The target is primosomal replication protein N from Chitinilyticum.

Target sequence: MRNRILLEGILDTVLTLRQTPAGIPIVEGELLHESEQHEAGLTRKVKCVVKIVVIGKPAEQFCRIPVHSTVRCKGFLAALNHRQPDRLVMHIDEYEFSESRKDHVPT

Starting minibinder sequence: MSRLERLFVDQIKAFFKKRDAGDDTLKELEEERAELNAIMAEYKKKGEASNAAIYLYVYYYFNIEELIEDMQ

In silico complex, binder last:
Amino acid sequence: MRNRILLEGILDTVLTLRQTPAGIPIVEGELLHESEQHEAGLTRKVKCVVKIVVIGKPAEQFCRIPVHSTVRCKGFLAALNHRQPDRLVMHIDEYEFSESRKDHVPT
Amino acid sequence: MSRLERLFVDQIKAFFKKRDAGDDTLKELEEERAELNAIMAEYKKKGEASNAAIYLYVYYYFNIEELIEDMQ
Repeated sequence: MRNRILLEGILDTVLTLRQTPAGIPIVEGELLHESEQHEAGLTRKVKCVVKIVVIGKPAEQFCRIPVHSTVRCKGFLAALNHRQPDRLVMHIDEYEFSESRKDHVPT
Repeated sequence: MSRLERLFVDQIKAFFKKRDAGDDTLKELEEERAELNAIMAEYKKKGEASNAAIYLYVYYYFNIEELIEDMQ
């Protein structure tokens, strides 16, 4: 059974890098998504925040992506834990990123 | 499926069966966590931990951690 998710969004919060006692690196964070989608013949604005996780060696690289970067992510959806199967997290295994451009004084 | 993957699949099934029975104690969960981490560390040191086994380990580890947290 397939479980493959494509999502583009902004890393709007600082990523948290940690390790398990066995030394497995884990990055946890949130991806802010905004888009326009077509549904039932209507254009809809979509805004959501998706919980993300990166596990293993790729997490060490992922955690270095600057905050406010745009990231194009691929992975799968899973439950946050066994007790909360309706609370979803995206496990990212493939990504590309670009930094946001600044031309002005931050607000 | 690798030997470690089969081991973790079986241990995860047993973990959830025992939870459904309501027989968990904090001491037993702490021992299970310690054994899980020791097994993972051993296989990682030997270079015998597949990506799939690592994901099973993380899943199992965090489910144990959450149950321990709920019991305190």

All structures and binding effects described here are computed predictions rather than measurements.

## Variant 1: positions 66 and 70

The edits p.Glu66Pro + p.Asp70Gln change binder helix 3, where Glu66 rests against target Asn81 and Asp70 forms a salt bridge with target Arg83. With this pair, the binder ends up binding worse in the prediction, so the starting design remains the running best.

No reliable pose emerges. Proline may disrupt the helix, and neutral glutamine cannot keep the salt bridge, so either edit could be responsible.

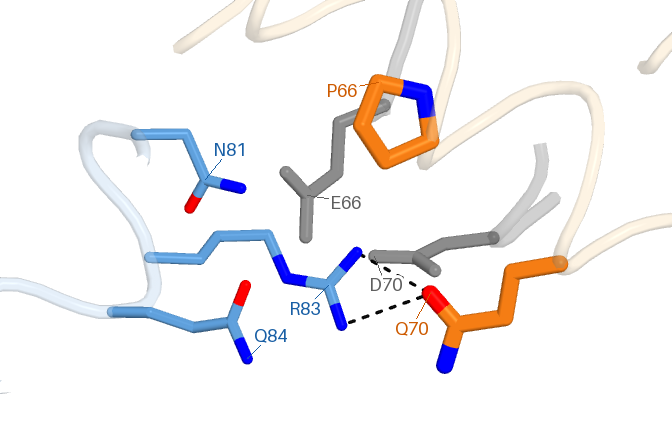
The edits p.Glu66Pro + p.Asp70Gln near target Asn81, Arg83 and Gln84, with old side chains gray, new ones orange and target residues blue. These views use one predicted model apiece and draw its polar contacts as dashes; some don't hold up in repeat predictions, and the text doesn't count them.

## Variant 2: positions 55 and 70

In helix 3, p.Tyr55Trp + p.Asp70Ile replaces a ring lying against target Ile55 and the acid paired with target Arg83. Swapping in these residues is predicted to leave a weaker binder, and neither is kept.

The new contacts are uncertain. Tryptophan may be too bulky here, while isoleucine offers no charge to attract the arginine.

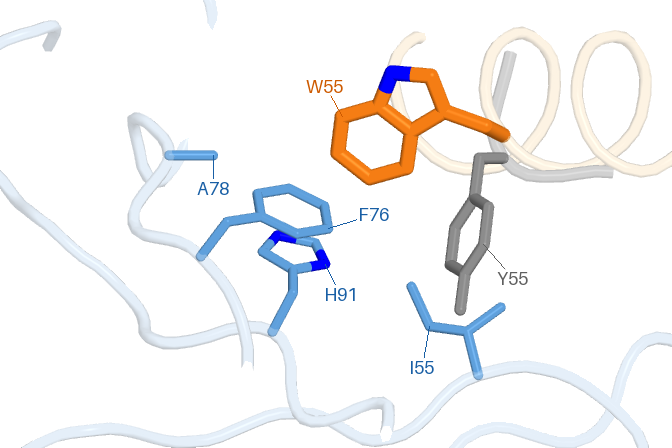
The edit p.Tyr55Trp with target Ile55, Phe76, Ala78 and His91.

## Variant 3: positions 54 and 63

Also in helix 3, p.Ile54Leu + p.Asn63Thr alters a contact with target Ile24 and a hydrogen bond to the backbone of target His82, respectively. If the binder is given these edits, it is predicted to bind worse, so the running best stands.

The binder cannot be placed with confidence. Leucine branches differently from isoleucine, and threonine may be too short for the hydrogen bond, but the two effects cannot be separated.

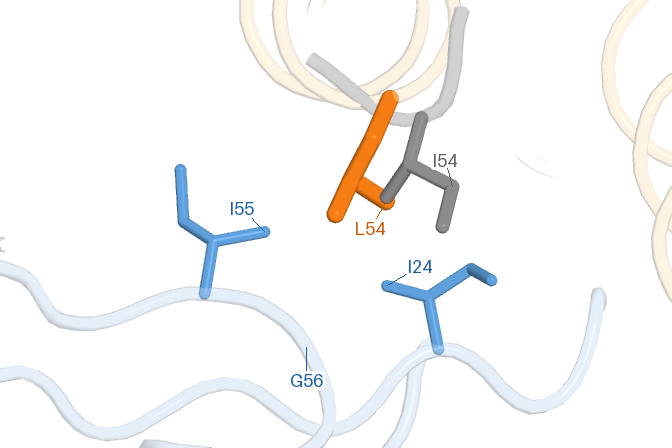
The edit p.Ile54Leu with target Ile24, Ile55 and Gly56.

## Variant 4: positions 40 and 57

The pair p.Met40Phe + p.Tyr57Met spans helices 2 and 3. Binder Met40 touches target Ala22, while binder Tyr57 covers target Thr20, Ala22 and Ile24 and hydrogen-bonds to that threonine. As for this pair, the binder ends up with far worse predicted binding, and both edits are dropped.

Without a dependable pose, the cause is uncertain. Methionine lacks tyrosine's broad ring and hydroxyl, and a rigid phenylalanine may crowd the same patch.

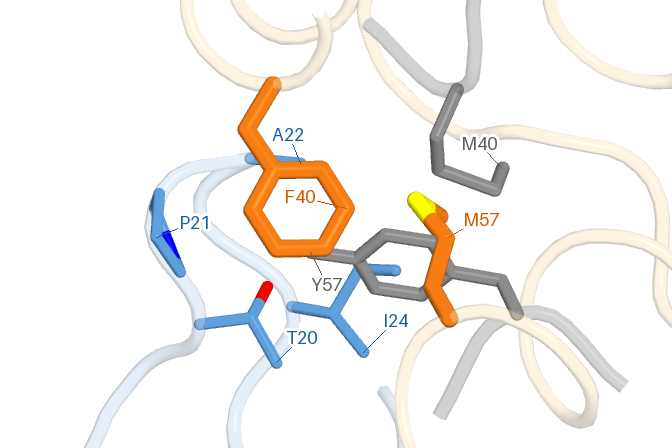
The edits p.Met40Phe + p.Tyr57Met with target Thr20, Pro21, Ala22 and Ile24.

## Variant 5: position 62

The edit p.Phe62Glu replaces a helix 3 ring that leans on target Arg18 and Ile26. Swapping in glutamate is expected to make a stronger binder, and this becomes the running best.

Glu62 forms a salt bridge with target Arg18, although binder Asn63 loses its hydrogen bond to target His82. A complementary charge probably suits the arginine better than a nonpolar ring does.

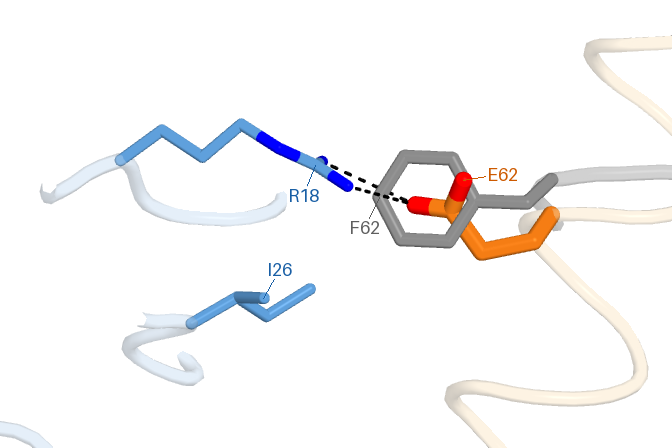
The edit p.Phe62Glu with target Arg18 and Ile26.

## Variant 6: positions 41 and 44

In helix 2, p.Ala41Gly + p.Lys44Phe changes an alanine that grazes target Ala22 and a lysine that touches target Ile24 and hydrogen-bonds to the backbone of target Gly23. Given both edits, the binder is predicted to bind better, and both are carried forward.

Gly41 stays marginal, while Phe44 spreads over target Gly23, Ile24 and Pro25. Elsewhere, binder Glu69 gains a salt bridge with target Arg83. Covering a nonpolar patch plausibly outweighs the lost hydrogen bond, though glycine may contribute too.

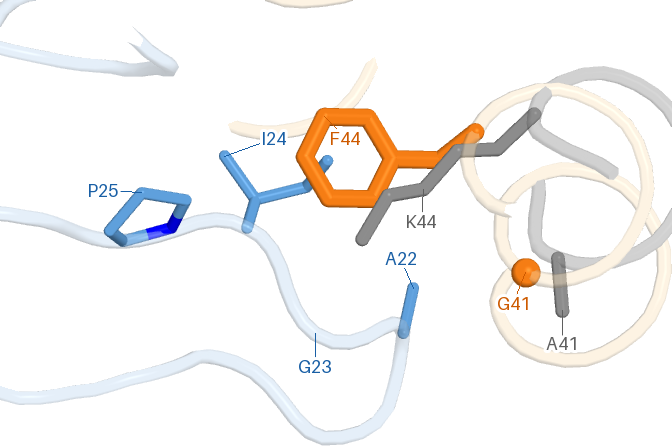
The edits p.Ala41Gly + p.Lys44Phe with target Ala22, Gly23, Ile24 and Pro25.

## Variant 7: position 63

The edit p.Asn63Leu changes a helix 3 residue that now only brushes target His82. With leucine, the modelled binder ends up binding worse, so asparagine stays.

Leu63 settles against the histidine, but binder Arg19 loses contact with it, and binder Glu66 loses its salt bridge with target Arg83. The added packing may come at the expense of the surrounding polar interactions.

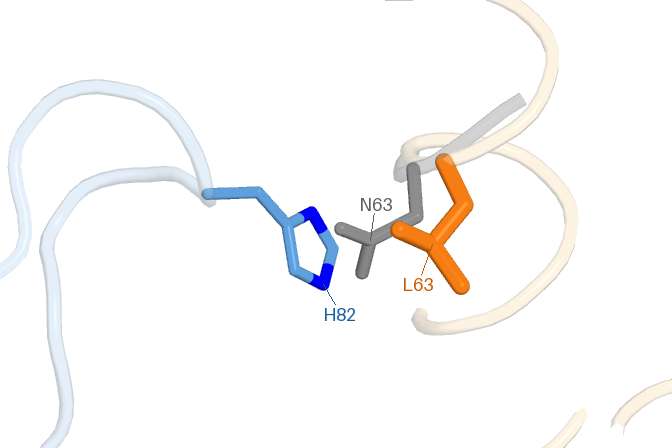
The edit p.Asn63Leu with target His82.

## Variant 8: positions 61 and 70

In helix 3, p.Tyr61Asp + p.Asp70Glu replaces a ring resting on target Thr20 and Pro21 and lengthens the acid paired with target Arg83. Swapping these in leaves a far weaker binder by prediction, and the running best is unchanged.

Glu70 keeps the salt bridge, but Asp61 hardly reaches the ring's former partners, and binder Arg19 and Glu66 lose contact with target His82. Trading an aromatic surface for a small charge beside proline is a plausible cost, though it is not tested alone.

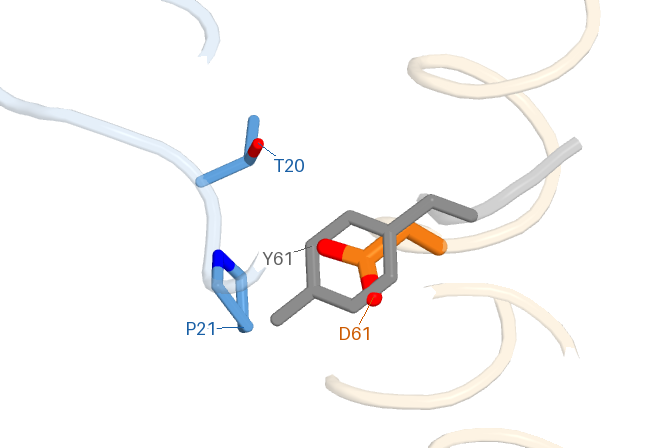
The edit p.Tyr61Asp with target Thr20 and Pro21.

## Variant 9: position 62

The edit p.Glu62Leu replaces the helix 3 glutamate that pairs with target Arg18. If the binder is given leucine here, it is expected to bind far worse, so Glu62 is retained.

No trustworthy pose is available. Still, both phenylalanine and leucine fare worse than glutamate, which suggests that this site prefers an acid to a hydrophobic side chain.

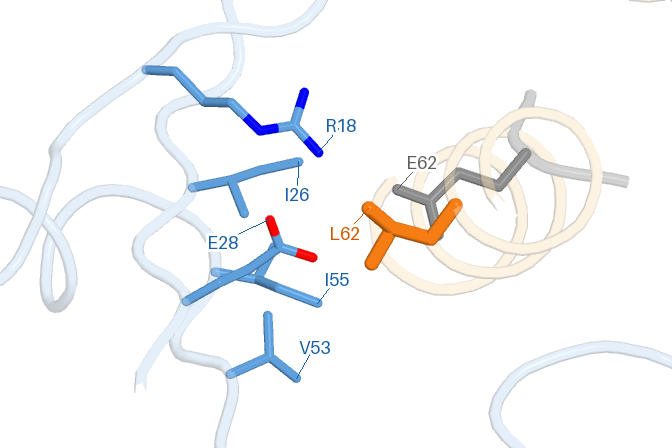
The edit p.Glu62Leu with target Arg18, Ile26, Glu28, Val53 and Ile55.

## Variant 10: positions 24 and 51

The edits p.Asp24Tyr + p.Asn51Gln fall in a binder loop and helix 3, respectively, where neither old residue touches the target consistently. As for this pair, the binder ends up with better predicted binding and becomes the running best.

Tyr24 makes no lasting contact, but Gln51 hydrogen-bonds to the backbone of target Ile55 and Lys57 and lies against target Pro58. Binder Ala49 and Ile54 also engage target Lys57, and binder Asp70 gains a hydrogen bond to target His82, while some packing elsewhere is lost. Glutamine's extra methylene probably brings its amide within reach of the backbone, although a role for Tyr24 cannot be excluded.

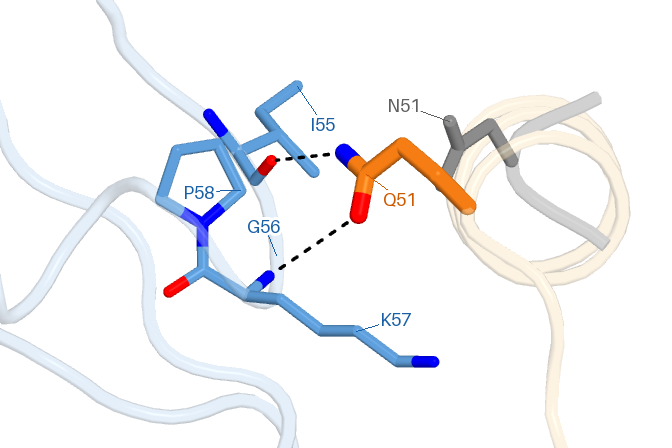
The edit p.Asn51Gln with target Ile55, Gly56, Lys57 and Pro58.

## Variant 11: positions 55 and 63

In helix 3, p.Tyr55Arg + p.Asn63Leu changes the tyrosine against target Ile55 and an asparagine now lacking a regular target partner. Swapping in this pair is expected to weaken binding, and it is set aside.

Arg55 hydrogen-bonds to the backbone of target Ile92 and touches target Asp93, while Leu63 finds no stable contact. Binder Ala49 and Ile54 let go of target Lys57. The new contacts may not repay those losses, and the leucine is already unfavorable alone.

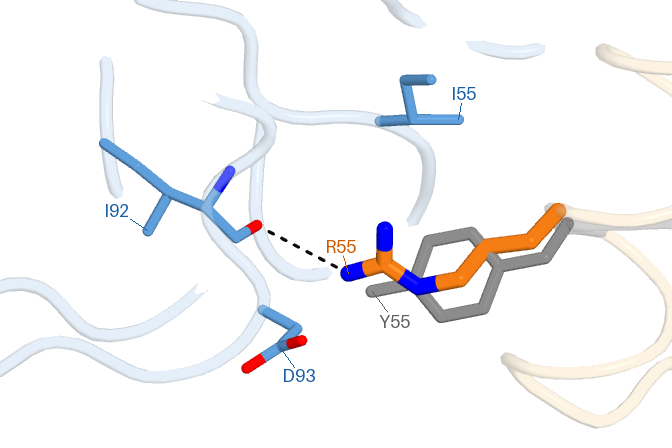
The edit p.Tyr55Arg with target Ile55, Ile92 and Asp93.

## Variant 12: positions 58 and 66

The edits p.Val58Glu + p.Glu66Thr change helix 3 residues that touch target Ile55 and His82, respectively. Given these edits, the binder is predicted to bind far worse, so neither is adopted.

Both new residues keep those partners. However, despite some added packing elsewhere, binder Phe44 and Ile54 lose contact with target Gly23 and Lys57, and binder Asp70 loses its salt bridge. Placing a carboxylate against isoleucine is probably costly, and threonine may also destabilize the helix.

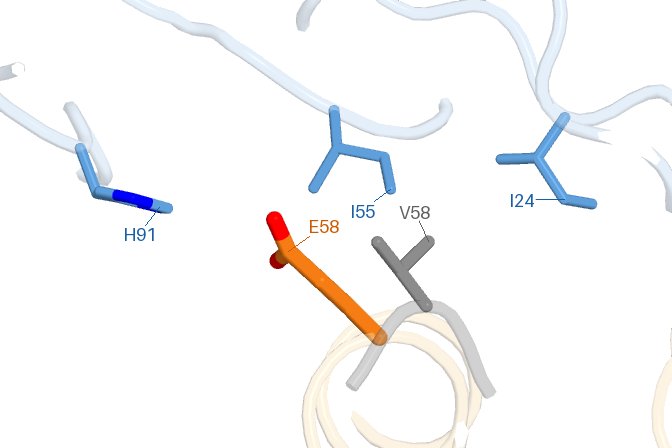
The edit p.Val58Glu with target Ile24, Ile55 and His91.

## Variant 13: position 9

The edit p.Val9Glu lies in helix 1, where valine has no persistent target contact. With this edit, the binder ends up predicted to bind about as well as before, and the running best keeps Val9.

Glu9 also stays off the interface, which probably explains the neutral result.

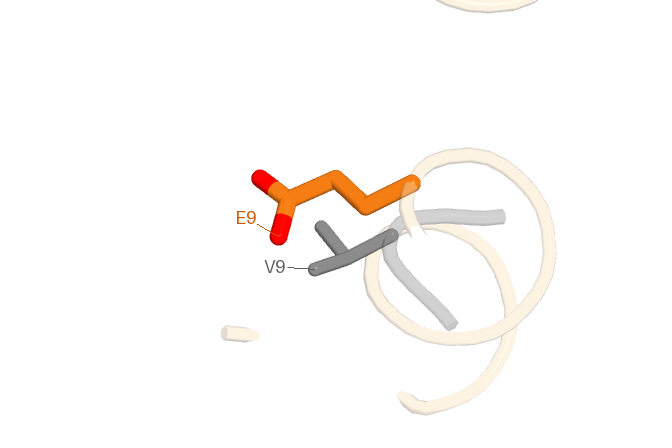
The edit p.Val9Glu, with no target residue near enough to draw.

## Variant 14: positions 54 and 66

In helix 3, p.Ile54Val + p.Glu66Lys changes an isoleucine nestled against target Ile24, Gly56 and Lys57 and a glutamate touching target His82. Swapping in both is predicted to leave a far weaker binder, and they are discarded.

Val54 only skims the target, while Lys66 still meets the histidine. Binder Ala49 and Gln51 lose their hydrogen bonds to target Lys57, and binder Tyr55 leaves target Ile55. Valine may underfill its site, and lysine may be repelled by nearby target Arg83.

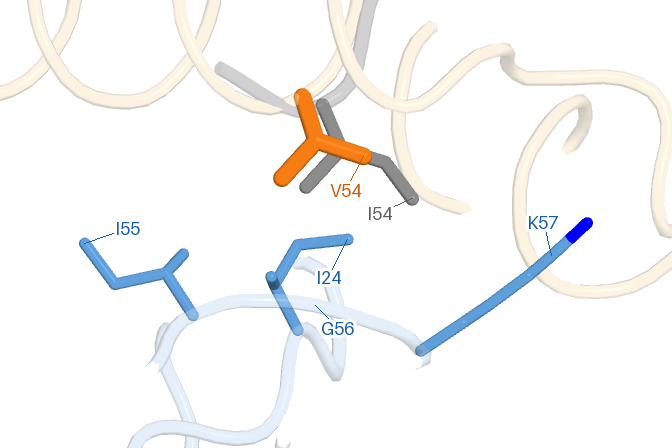
The edit p.Ile54Val with target Ile24, Ile55, Gly56 and Lys57.

## Variant 15: positions 41 and 66

The pair p.Gly41Phe + p.Glu66Lys changes the helix 2 glycine grazing target Ala22 and the helix 3 glutamate against target His82. If the binder receives both, it is expected to bind far worse, so the running best holds.

Phe41 rests on target Ala22, and Lys66 makes only glancing contact with target Arg83. Some contacts appear elsewhere, but binder Ala49, Gln51 and Ile54 all lose their hold on target Lys57. The added bulk, the reversed charge or both may shift the binder.

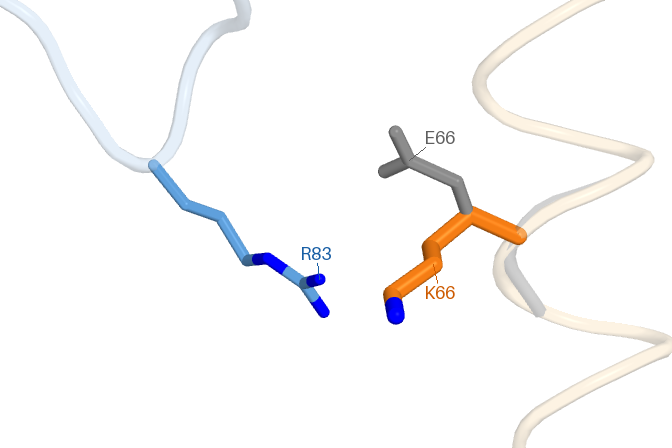
The edit p.Glu66Lys near target Arg83, with the old binder laid onto the new pose.

## Variant 16: position 51

The edit p.Gln51Leu replaces the helix 3 glutamine that hydrogen-bonds to the backbone of target Ile55 and Lys57 and touches target Pro58. As for this edit, the binder ends up binding far worse in the model, and Gln51 stays.

Leu51 has no steady partner, and binder Ala49 and Ile54 disengage from target Lys57. Gains elsewhere, including a restored salt bridge from binder Glu62 to target Arg18, do not compensate. This single edit supports the inference that the glutamine amide anchors the region.

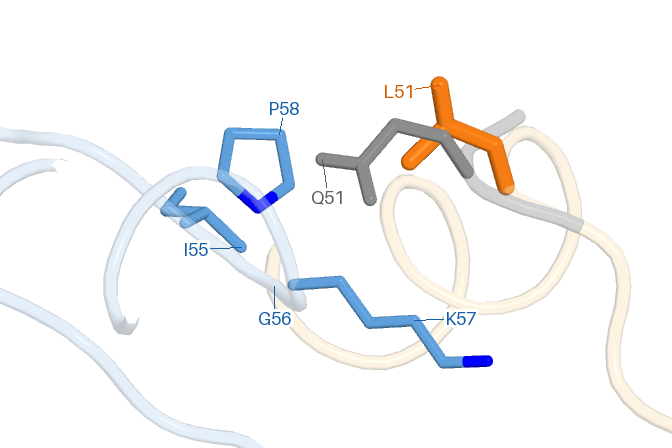
The edit p.Gln51Leu with target Ile55, Gly56, Lys57 and Pro58.

## Variant 17: positions 66 and 70

In helix 3, p.Glu66His + p.Asp70Glu changes two acids touching target His82. Binder Asp70 also hydrogen-bonds to that histidine and forms a salt bridge with target Arg83. Swapping in the pair is expected to leave a weaker binder, so it is not kept.

His66 hydrogen-bonds to target His82, but Glu70 makes no sustained contact. Aspartate's shorter reach may fit this pose better, though the charge lost at position 66 could matter too.

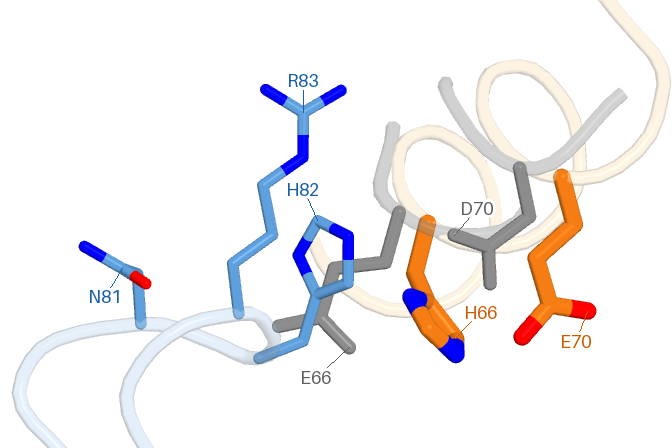
The edits p.Glu66His + p.Asp70Glu with target Asn81, His82 and Arg83.

## The overall best

Variant 10 is the overall best, carrying p.Asp24Tyr + p.Ala41Gly + p.Lys44Phe + p.Asn51Gln + p.Phe62Glu. It is predicted to bind far better than the starting design, and its interface is modelled with confidence.

Final sequence: MSRLERLFVDQIKAFFKKRDAGDYTLKELEEERAELNAIMGEYFKKGEASQAAIYLYVYYYENIEELIEDMQ

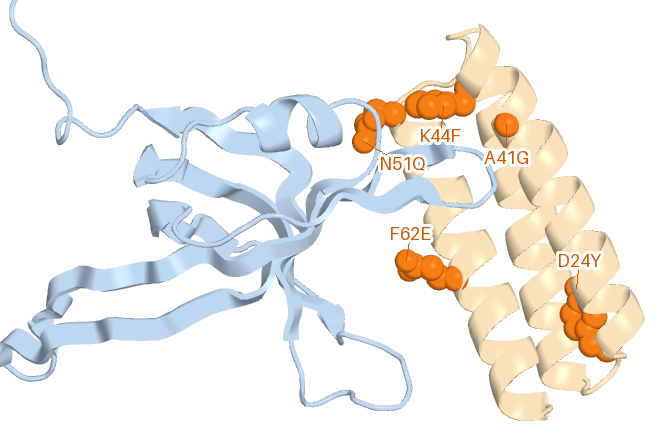
The final complex, with the target pale blue, the binder pale orange and side chains that differ from the start as orange spheres.

## What this target wants

The predictions favor hydrophobic and aromatic coverage of target residues Thr20 to Pro25 and Ile55. Binder Met40, Phe44, Ile54, Tyr55, Tyr57, Val58 and Tyr61 supply it, with Tyr57 adding a hydrogen bond. These positions are edited only in pairs, so their individual importance is uncertain.

Single edits give clearer support to glutamine at binder position 51, reaching the target backbone, and glutamate at 62, although its salt bridge with target Arg18 is absent from the final model. Acids at binder positions 66, 69 and 70 complement the target's His82 and Arg83 loop.

The predictions disfavor leucine at binder positions 51, 62 and 63. More tentatively, they argue against smaller side chains at 54 and 61, loss of the ring at 57, bulk at 41, charge at 58, and proline or lysine at 66. They favor preserving the contacts around target Lys57, since every variant that loses them fares worse, even when it gains others.